The target is a winged helix-turn-helix transcriptional regulator from Halorussus.

Target sequence: MTDATKPITDHVLLDVLGDSPRTRILTVLIDHPDTEFDAERLADYAGVNADTVNVHVSELESWGVVNRSDDDIRTNKDSDAVEAFADAEWELTEYLASKEDVGEVDDDMNPINP

Starting nanobody, numbered sequentially along the chain: QVQLQESGGGLVQAGGSLRLSCAASGIIIRGLYLAWYRQTPGKQRERIAIIFPGGSPRYVDSVKGRFTISRDDAKNTMYLQMNSLIPEDTAVYYCNLIVFQGGSYSNFWGRGTQVTVSS

Predicted complex (target, then binder):
């Protein structure tokens, strides 16, 4: 069975920071810290237009979030900012899990607090 | 109907290893947040590991280096490899997933599997 790349959709960082091409690219890089991308593959993962990927990657690189070598794009795992984004994802998901007390059969599943 | 079923728990000697499995049905786990929690009697359930949608794992300090969370999307199953077990790891272990859809959140939990580490 082929496991085709599916663009990101529902992600806590997109929900908090806003859904834009640049935040989509950032989110993919945070979640795939060991993956080497080219621009087309990164565009596929992020669900963004490949024509704009290099602009967004260049900006992220200027903040030290991305390392680039020739055509390869990868997360800068030495960046404190990258670690902080991953920490935020950890905390946001813990918050969501702590506020929902839903069993496996509880499809009424509203995490909505009154 | 979404179901999560943990397996692989049991009694093990300190220093030993166990591998827990969490098989999911009724939902595809690829791209979701997947986590392991544990709970001892009289205490709140605590998260010990998560795997992010892209496959990157994170852990609490008490299990770092000893436990490894992983995911096999083809088998729709999450795992927790537990090495160098100590009596303090004795607990019921639960798998968890979080689904975000259209601005709504859902948690799903397994029924739990007992791990007992003897000295």
């Amino acid at each position: 069975m082929t496991d085709a790349t599916k663009p990101i959709t529902d992600h806590v960082l997109l929900d908090v920071l806003g859904d834009s091409p640049r935040t989509r690219i950032l989110t993919v890089l945070i979640d795939h810290p060991d993956t080497e991308f080219d621009a087309e593959r990164l565009a596929d993962y992020a669900g963004v237009n490949a024509d704009t990927v290099n602009v967004h990657v260049s900006e992220l690189e200027s903040w030290g979030v991305v390392n680039r070598s020739d055509d390869d794009i990868r997360t800068n795992k030495d960046s404190d900012a990258v670690e902080a984004f991953a920490d935020a994802e950890w905390e946001l998901t813990e918050y969501l899990a702590s506020k929902e007390d839903v069993g496996e059969v509880d499809d009424d599943m509203n995490p909505i607090n009154p | 109907q979404v179901q999560l079923q943990e397996s692989g728990g049991g009694l093990v000697q300190a220093g030993g290893s166990l591998r827990l499995s969490c098989a999911a049905s009724g939902i595809i786990i690829r791209g979701l947040y997947l986590a392991w929690y544990r709970q001892t009697p009289g205490k709140q359930r605590e998260r010990i590991a998560i795997i992010f949608p892209g496959g990157s794992p994170r852990y609490v300090d008490s299990v770092k280096g000893r436990f490894t969370i992983s995911r096999d999307d083809a088998k729709n199953t999450m795992y927790l490899q537990m090495n160098s077990l100590i009596p303090e790891d004795t607990a019921v272990y639960y798998c968890n997933l979080i689904v975000f859809q259209g601005g709504s959140y859902s948690n799903f939990w397994g029924r739990g599997t007992q791990v007992t580490v003897s000295s």

All structures and binding outcomes described here were computed, not measured.

The first mutant, R58I+F108R, had weaker predicted binding than the starting nanobody. Arg58 in CDR2 had formed salt bridges with the target's Glu83 and Asp87. Isoleucine still lay against Ala86 and Trp90, but had no charge to offer the acids, a likely cost. Position 108 in CDR3 made no lasting contact with either side chain.

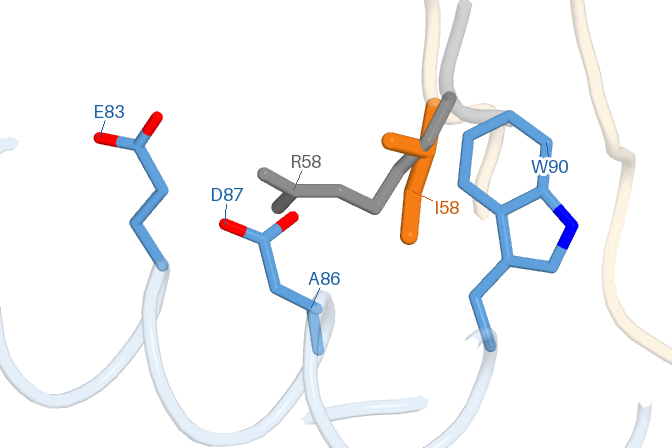
R58I beside target Glu83, Ala86, Asp87 and Trp90, with the old side chain in gray, the new one in orange and target residues in blue. Only one of the repeated predictions is pictured each time, with dashes for its possible hydrogen bonds; some don't hold up in repeat predictions, and the text doesn't count them.

With Y33F+F52L+S106G, the modelled interface deteriorated sharply. Tyr33 in CDR1 had hydrogen-bonded to the target's His11, Glu89 and Val12 backbone, and phenylalanine lacks the hydroxyl for such bonds. Phe52 in CDR2 had rested against target Glu89 and Trp90, while Ser106 in CDR3 only grazed the target. The mutant could not be placed reliably, so its new contacts were unknown.

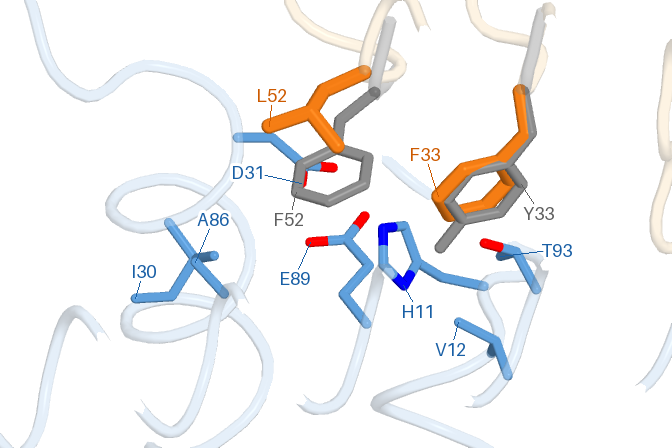
Y33F and F52L, with target His11, Val12, Glu89 and Thr93.

Predicted binding was also much weaker for G54L+S56Y+Y105L. In CDR2, Leu54 reached the target's His32, and Tyr56 met Pro33 as serine had. In CDR3, replacing Tyr105 with leucine left only a faint contact with target Leu96. The binder shifted, and its Ile98 and Phe100 lost their hold on target Thr93 and Asp10, respectively. Extra bulk in CDR2 or the missing ring in CDR3 could have been responsible.

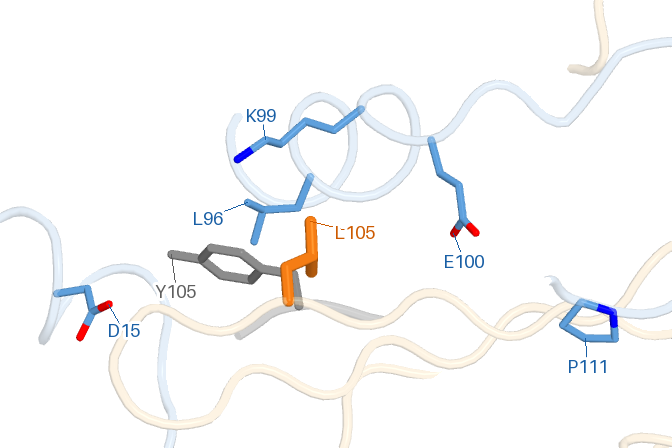
Y105L, with target Leu96, Lys99 and Glu100.

F52Y+R58G+F108V made the modelled interface deteriorate. Tyr52 preserved the contacts with the target's Glu89 and Trp90, and Val108 stayed clear of the target. Glycine at 58, however, gave up the salt bridges and most of the contact with Trp90, making it the likeliest cause. The binder also moved, breaking the hydrogen bond from framework Tyr37 to target Glu94.

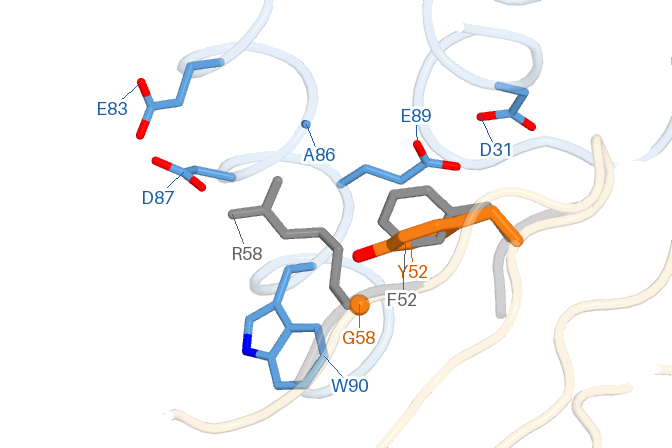
F52Y and R58G, with target Glu83, Asp87, Glu89 and Trp90.

P53L+S56A gave stronger predicted binding and replaced the starting nanobody as the best design so far. Pro53 in CDR2 had only skimmed the target's His11, Asp31 and Glu89, whereas leucine settled against His11. Ala56 kept the contact with target Pro33, which suggests that a hydroxyl was unnecessary there. In the adjusted pose, framework Arg47 also lay against target Thr93. The longer reach of leucine may have helped, although neither swap was tested alone.

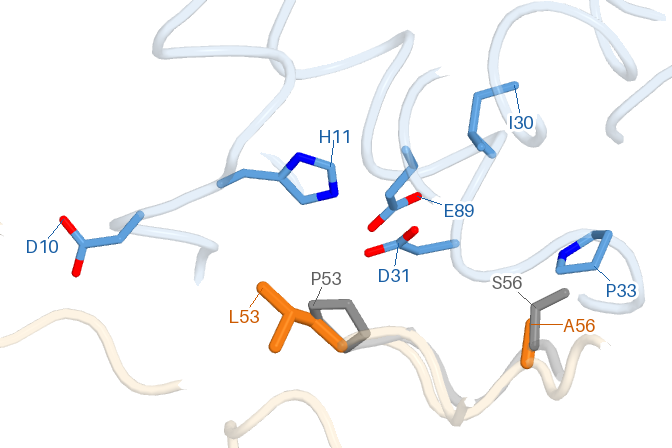
P53L and S56A, with target His11, Asp31, Pro33 and Glu89.

Adding R58I+I98V to that design weakened predicted binding greatly. Isoleucine again removed the charge that paired with the target's Glu83 and Asp87. Valine shortened CDR3's Ile98, which had been in contact with target Thr93 and Leu96. No dependable model of the complex emerged, but the swaps may have undermined an electrostatic anchor and a hydrophobic one together.

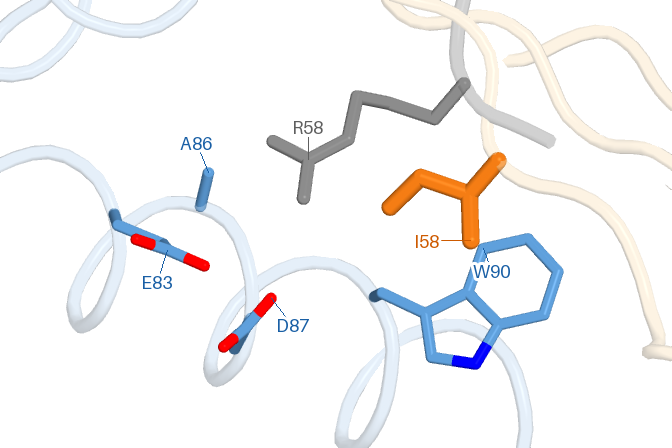
R58I, with target Glu83, Ala86, Asp87 and Trp90.

The modelled interface deteriorated severely with Y33R+N107Q. Tyr33 had sat among the target's Val12, Glu89 and Thr93, hydrogen-bonding to Glu89, and Asn107 in CDR3 had bonded to the backbone of target Leu96. Arginine can pair with glutamate but has no aromatic ring, and glutamine carries its amide farther out than asparagine. Either change might have spoiled the fit, though the mutant's position was too uncertain to tell.

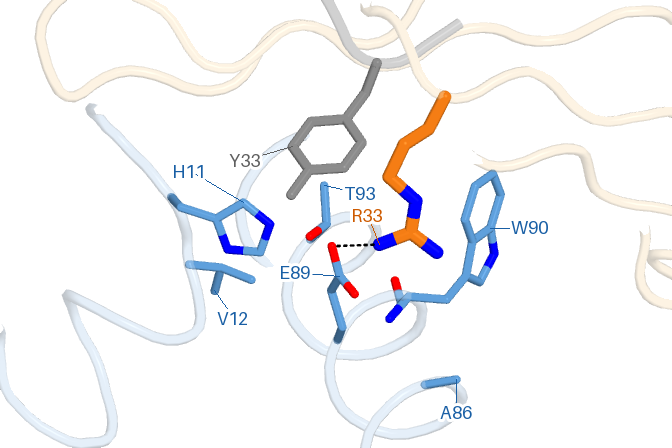
Y33R, with target His11, Val12, Glu89 and Thr93.

For I50V+Y105F+S106K, predicted binding was weaker than for the best design so far. Shortening Ile50 in CDR2 kept the target's Trp90 within reach but lost Thr93. Tyr105 had been hydrogen-bonding to target Asp15 and the Val12 backbone; phenylalanine instead lay along Leu96 and Lys99 through Val102, making a backbone hydrogen bond with Val102. Lys106 met target Asp101 and Val105. These new contacts apparently did not repay the losses, which included the bond from binder Tyr37 to target Glu94.

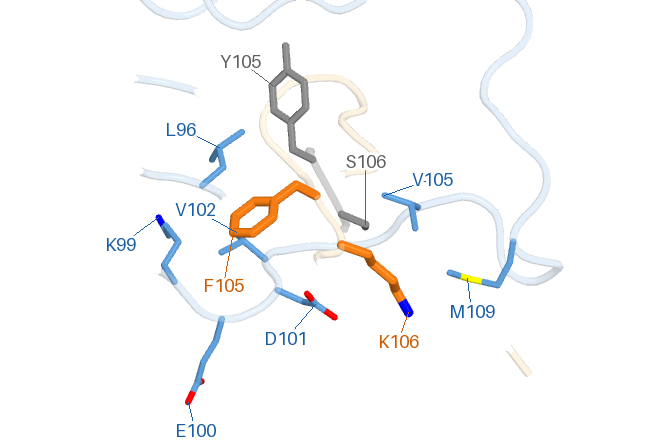
Y105F and S106K, with target Leu96, Lys99, Asp101, Val102 and Val105.

G54V+S106T likewise weakened predicted binding. Val54 touched the target's Ala4, and Thr106 reached Asp101 where serine had made no lasting contact. But the binder moved: its Tyr33 and Phe52 turned toward target His11 and lost their packing against Glu89. As with leucine earlier, a side chain at 54 may have been hard to accommodate where glycine had passed close to target Asp31 and His32.

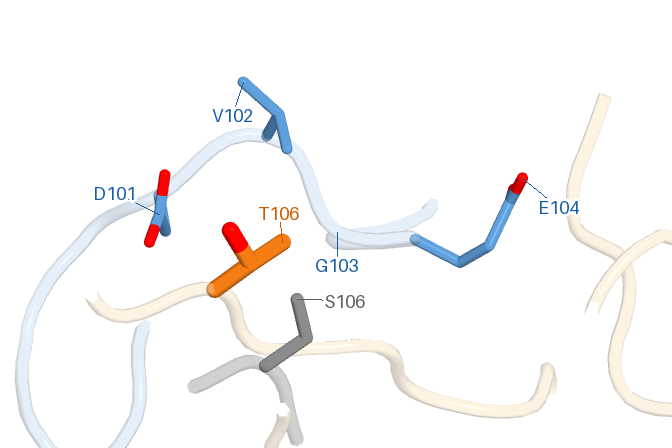
S106T, with target Asp101, Val102, Gly103 and Glu104.

Y33A+S106K brought a large deterioration of the modelled interface. Alanine was too short to reach the target's Val12, Glu89 or Thr93, so the packing and hydrogen bond supplied by Tyr33 vanished. Lys106, like the serine it replaced, had no stable partner in this model. That points to the missing tyrosine as the probable cause.

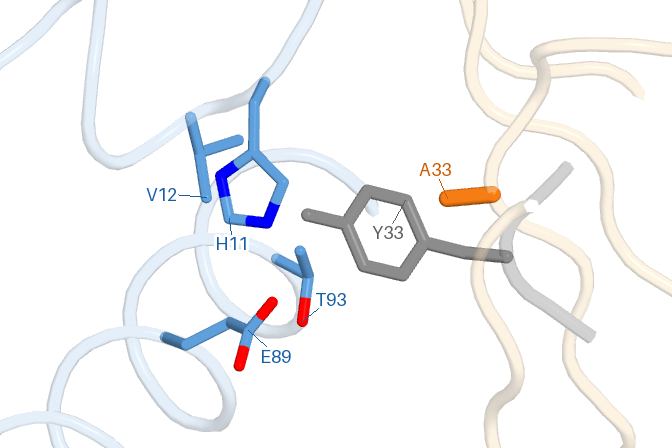
Y33A, with target His11, Val12, Glu89 and Thr93.

With F100V+S106L, both in CDR3, the modelled interface improved, and this mutant became the best design so far. Phe100 had contacted the target's Asp10; the smaller valine touched both Asp10 and His11, and the nearby binder Gly102 gained a backbone hydrogen bond to Asp10. Leu106 found a nonpolar partner in target Pro111. A closer fit of the loop plausibly outweighed the loss of the salt bridge between binder Arg58 and target Asp87.

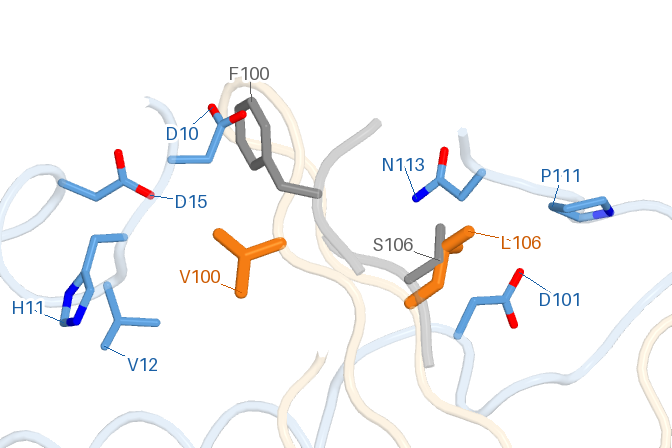
F100V and S106L, with target Asp10, His11 and Pro111.

Predicted binding weakened when R58K+L106S was added. Lysine formed a salt bridge with the target's Asp87 in place of arginine's with Glu83, and still touched Trp90. Restoring serine at 106 gave up target Pro111 for glancing contacts with Val102 and Gly103. The pose changed too, drawing binder Phe52 away from target Ala86, Glu89 and Trp90. These losses of packing offered a reasonable explanation.

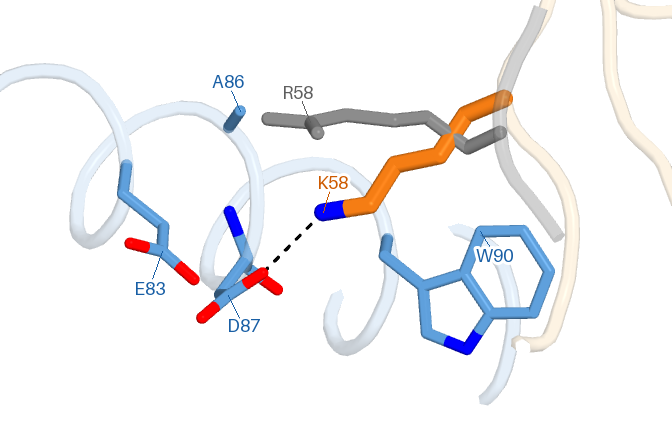
R58K, with target Glu83, Ala86, Asp87 and Trp90.

R58K+V99D+S104T strengthened predicted binding and was carried forward as the best design so far. Here Lys58 bridged to both Glu83 and Asp87 of the target and lay against Ala86 and Trp90, extending the contacts arginine had made. Asp99 and Thr104 in CDR3 had no lasting target contacts, so any part they played went unexplained. Since the previous mutant also carried Lys58, its value seemed to depend on the surrounding sequence, perhaps on keeping Leu106.

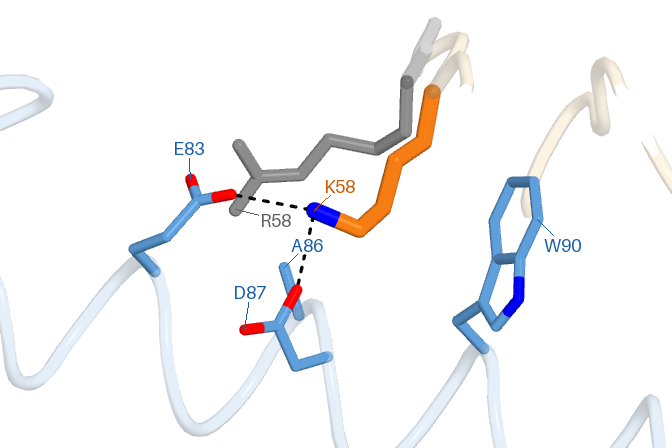
R58K, with target Glu83, Ala86, Asp87 and Trp90.

Y59F+N107H left predicted binding much weaker. Position 59 in CDR2 only brushed the target's Trp90, before and after. His107 still touched target Ala97 but lost the hydrogen bond that asparagine had made to its backbone. The binder shifted, loosening the contacts of framework Tyr37 and Arg47 with target Glu94 and Thr93, respectively. Together with the earlier glutamine mutant, this suggested that asparagine's short amide suited the site.

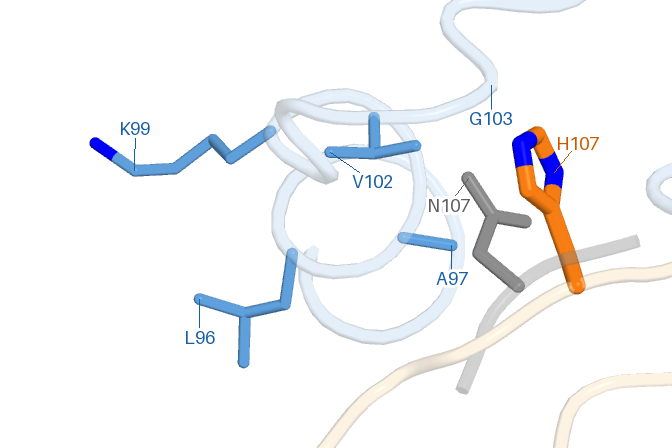
N107H, with target Leu96, Ala97 and Lys99.

The modelled interface deteriorated greatly with Y33M+G103N. Methionine retained contact with the target's Thr93 but lost Val12 and the hydrogen bond to Glu89. In CDR3, Gly103 had only grazed target Asp10, and asparagine found no regular partner. Binder Phe52 and Ile98 also lost contact with target Ala86 and Leu96, respectively. A flexible hydrophobic chain seemed a poor substitute for tyrosine, though losing the glycine may have contributed.

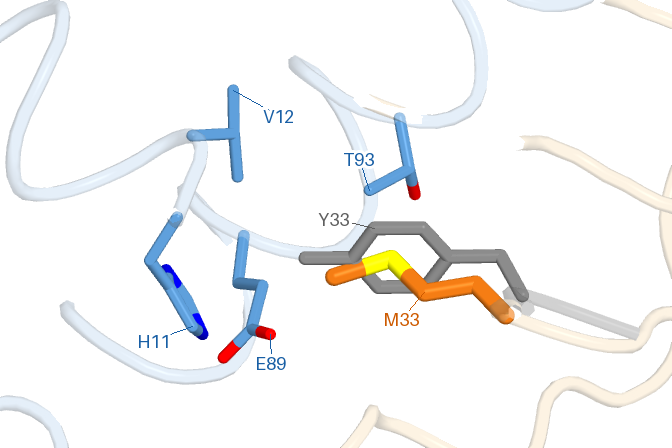
Y33M, with target His11, Val12, Glu89 and Thr93.

For Y33F+F52H+K58T, predicted binding was far weaker. The swaps removed the hydroxyl that bonded to the target's Glu89, put a smaller, more polar ring where Phe52 had covered Ala86, Glu89 and Trp90, and took away the charge facing Glu83 and Asp87. The resulting complex was too uncertain for its contacts to be read, and any of these changes could have mattered.

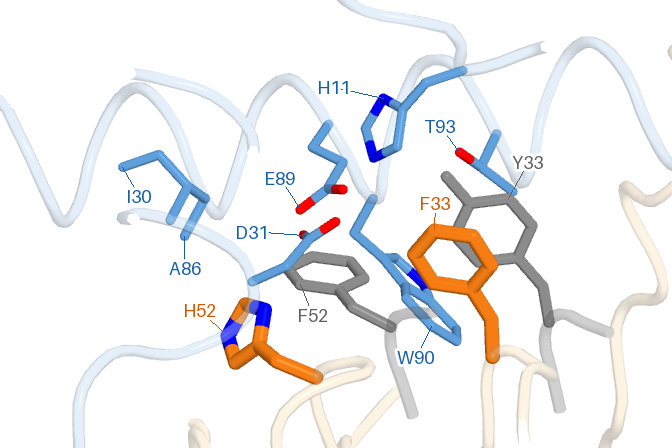
Y33F and F52H, with target His11, Ala86, Glu89, Trp90 and Thr93.

The best design overall carried P53L+S56A+R58K+V99D+F100V+S104T+S106L. Its predicted binding was much stronger than that of the starting nanobody, and its interface was modelled with confidence.

Final sequence: QVQLQESGGGLVQAGGSLRLSCAASGIIIRGLYLAWYRQTPGKQRERIAIIFLGGAPKYVDSVKGRFTISRDDAKNTMYLQMNSLIPEDTAVYYCNLIDVQGGTYLNFWGRGTQVTVSS

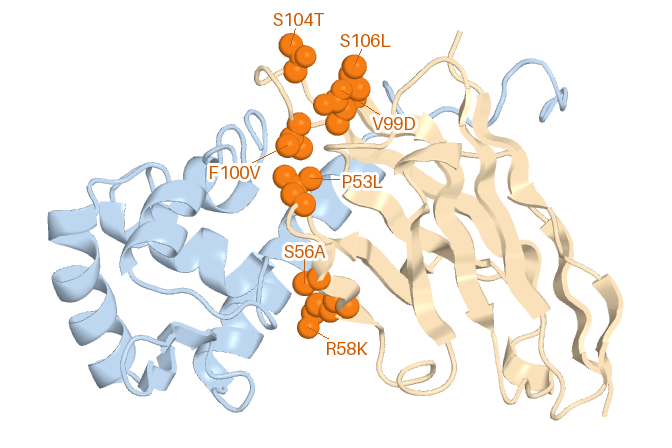
The whole final complex, with the target in pale blue, the binder in pale orange and the side chains that differ from the start as orange spheres.

The predictions favored a binder that covered the target's helical face from Glu83 to Ala97. Binder Ile50, Phe52 and Val60 supplied hydrophobic side chains around target Trp90, and Ile98 lay across Thr93, Leu96 and Ala97. Framework Tyr37 and Arg47 gave target Glu94 a hydrogen bond and a salt bridge. Binder position 58 appeared to need a long, positive side chain, arginine or lysine, for target Glu83 and Asp87. Tyrosine was favored at 33, with its ring against target Val12 and Thr93 and its hydroxyl available to Glu89. Binder Tyr105 and Asn107 added hydrogen bonds to target Asp15 and the Ala97 backbone.

The gains came at the edges of this core, in mutants with leucine at 53 beside target His11, alanine at 56 beside target Pro33, valine at 100 and leucine at 106. The last two kept no clear contacts in the final model, so their roles remained less certain. The predictions disfavored replacing binder Tyr33, Tyr105 or Asn107, removing the charge at 58, shortening Ile50 or Ile98, and adding bulk at Gly54. Because every mutant combined swaps, each of these preferences remained an inference.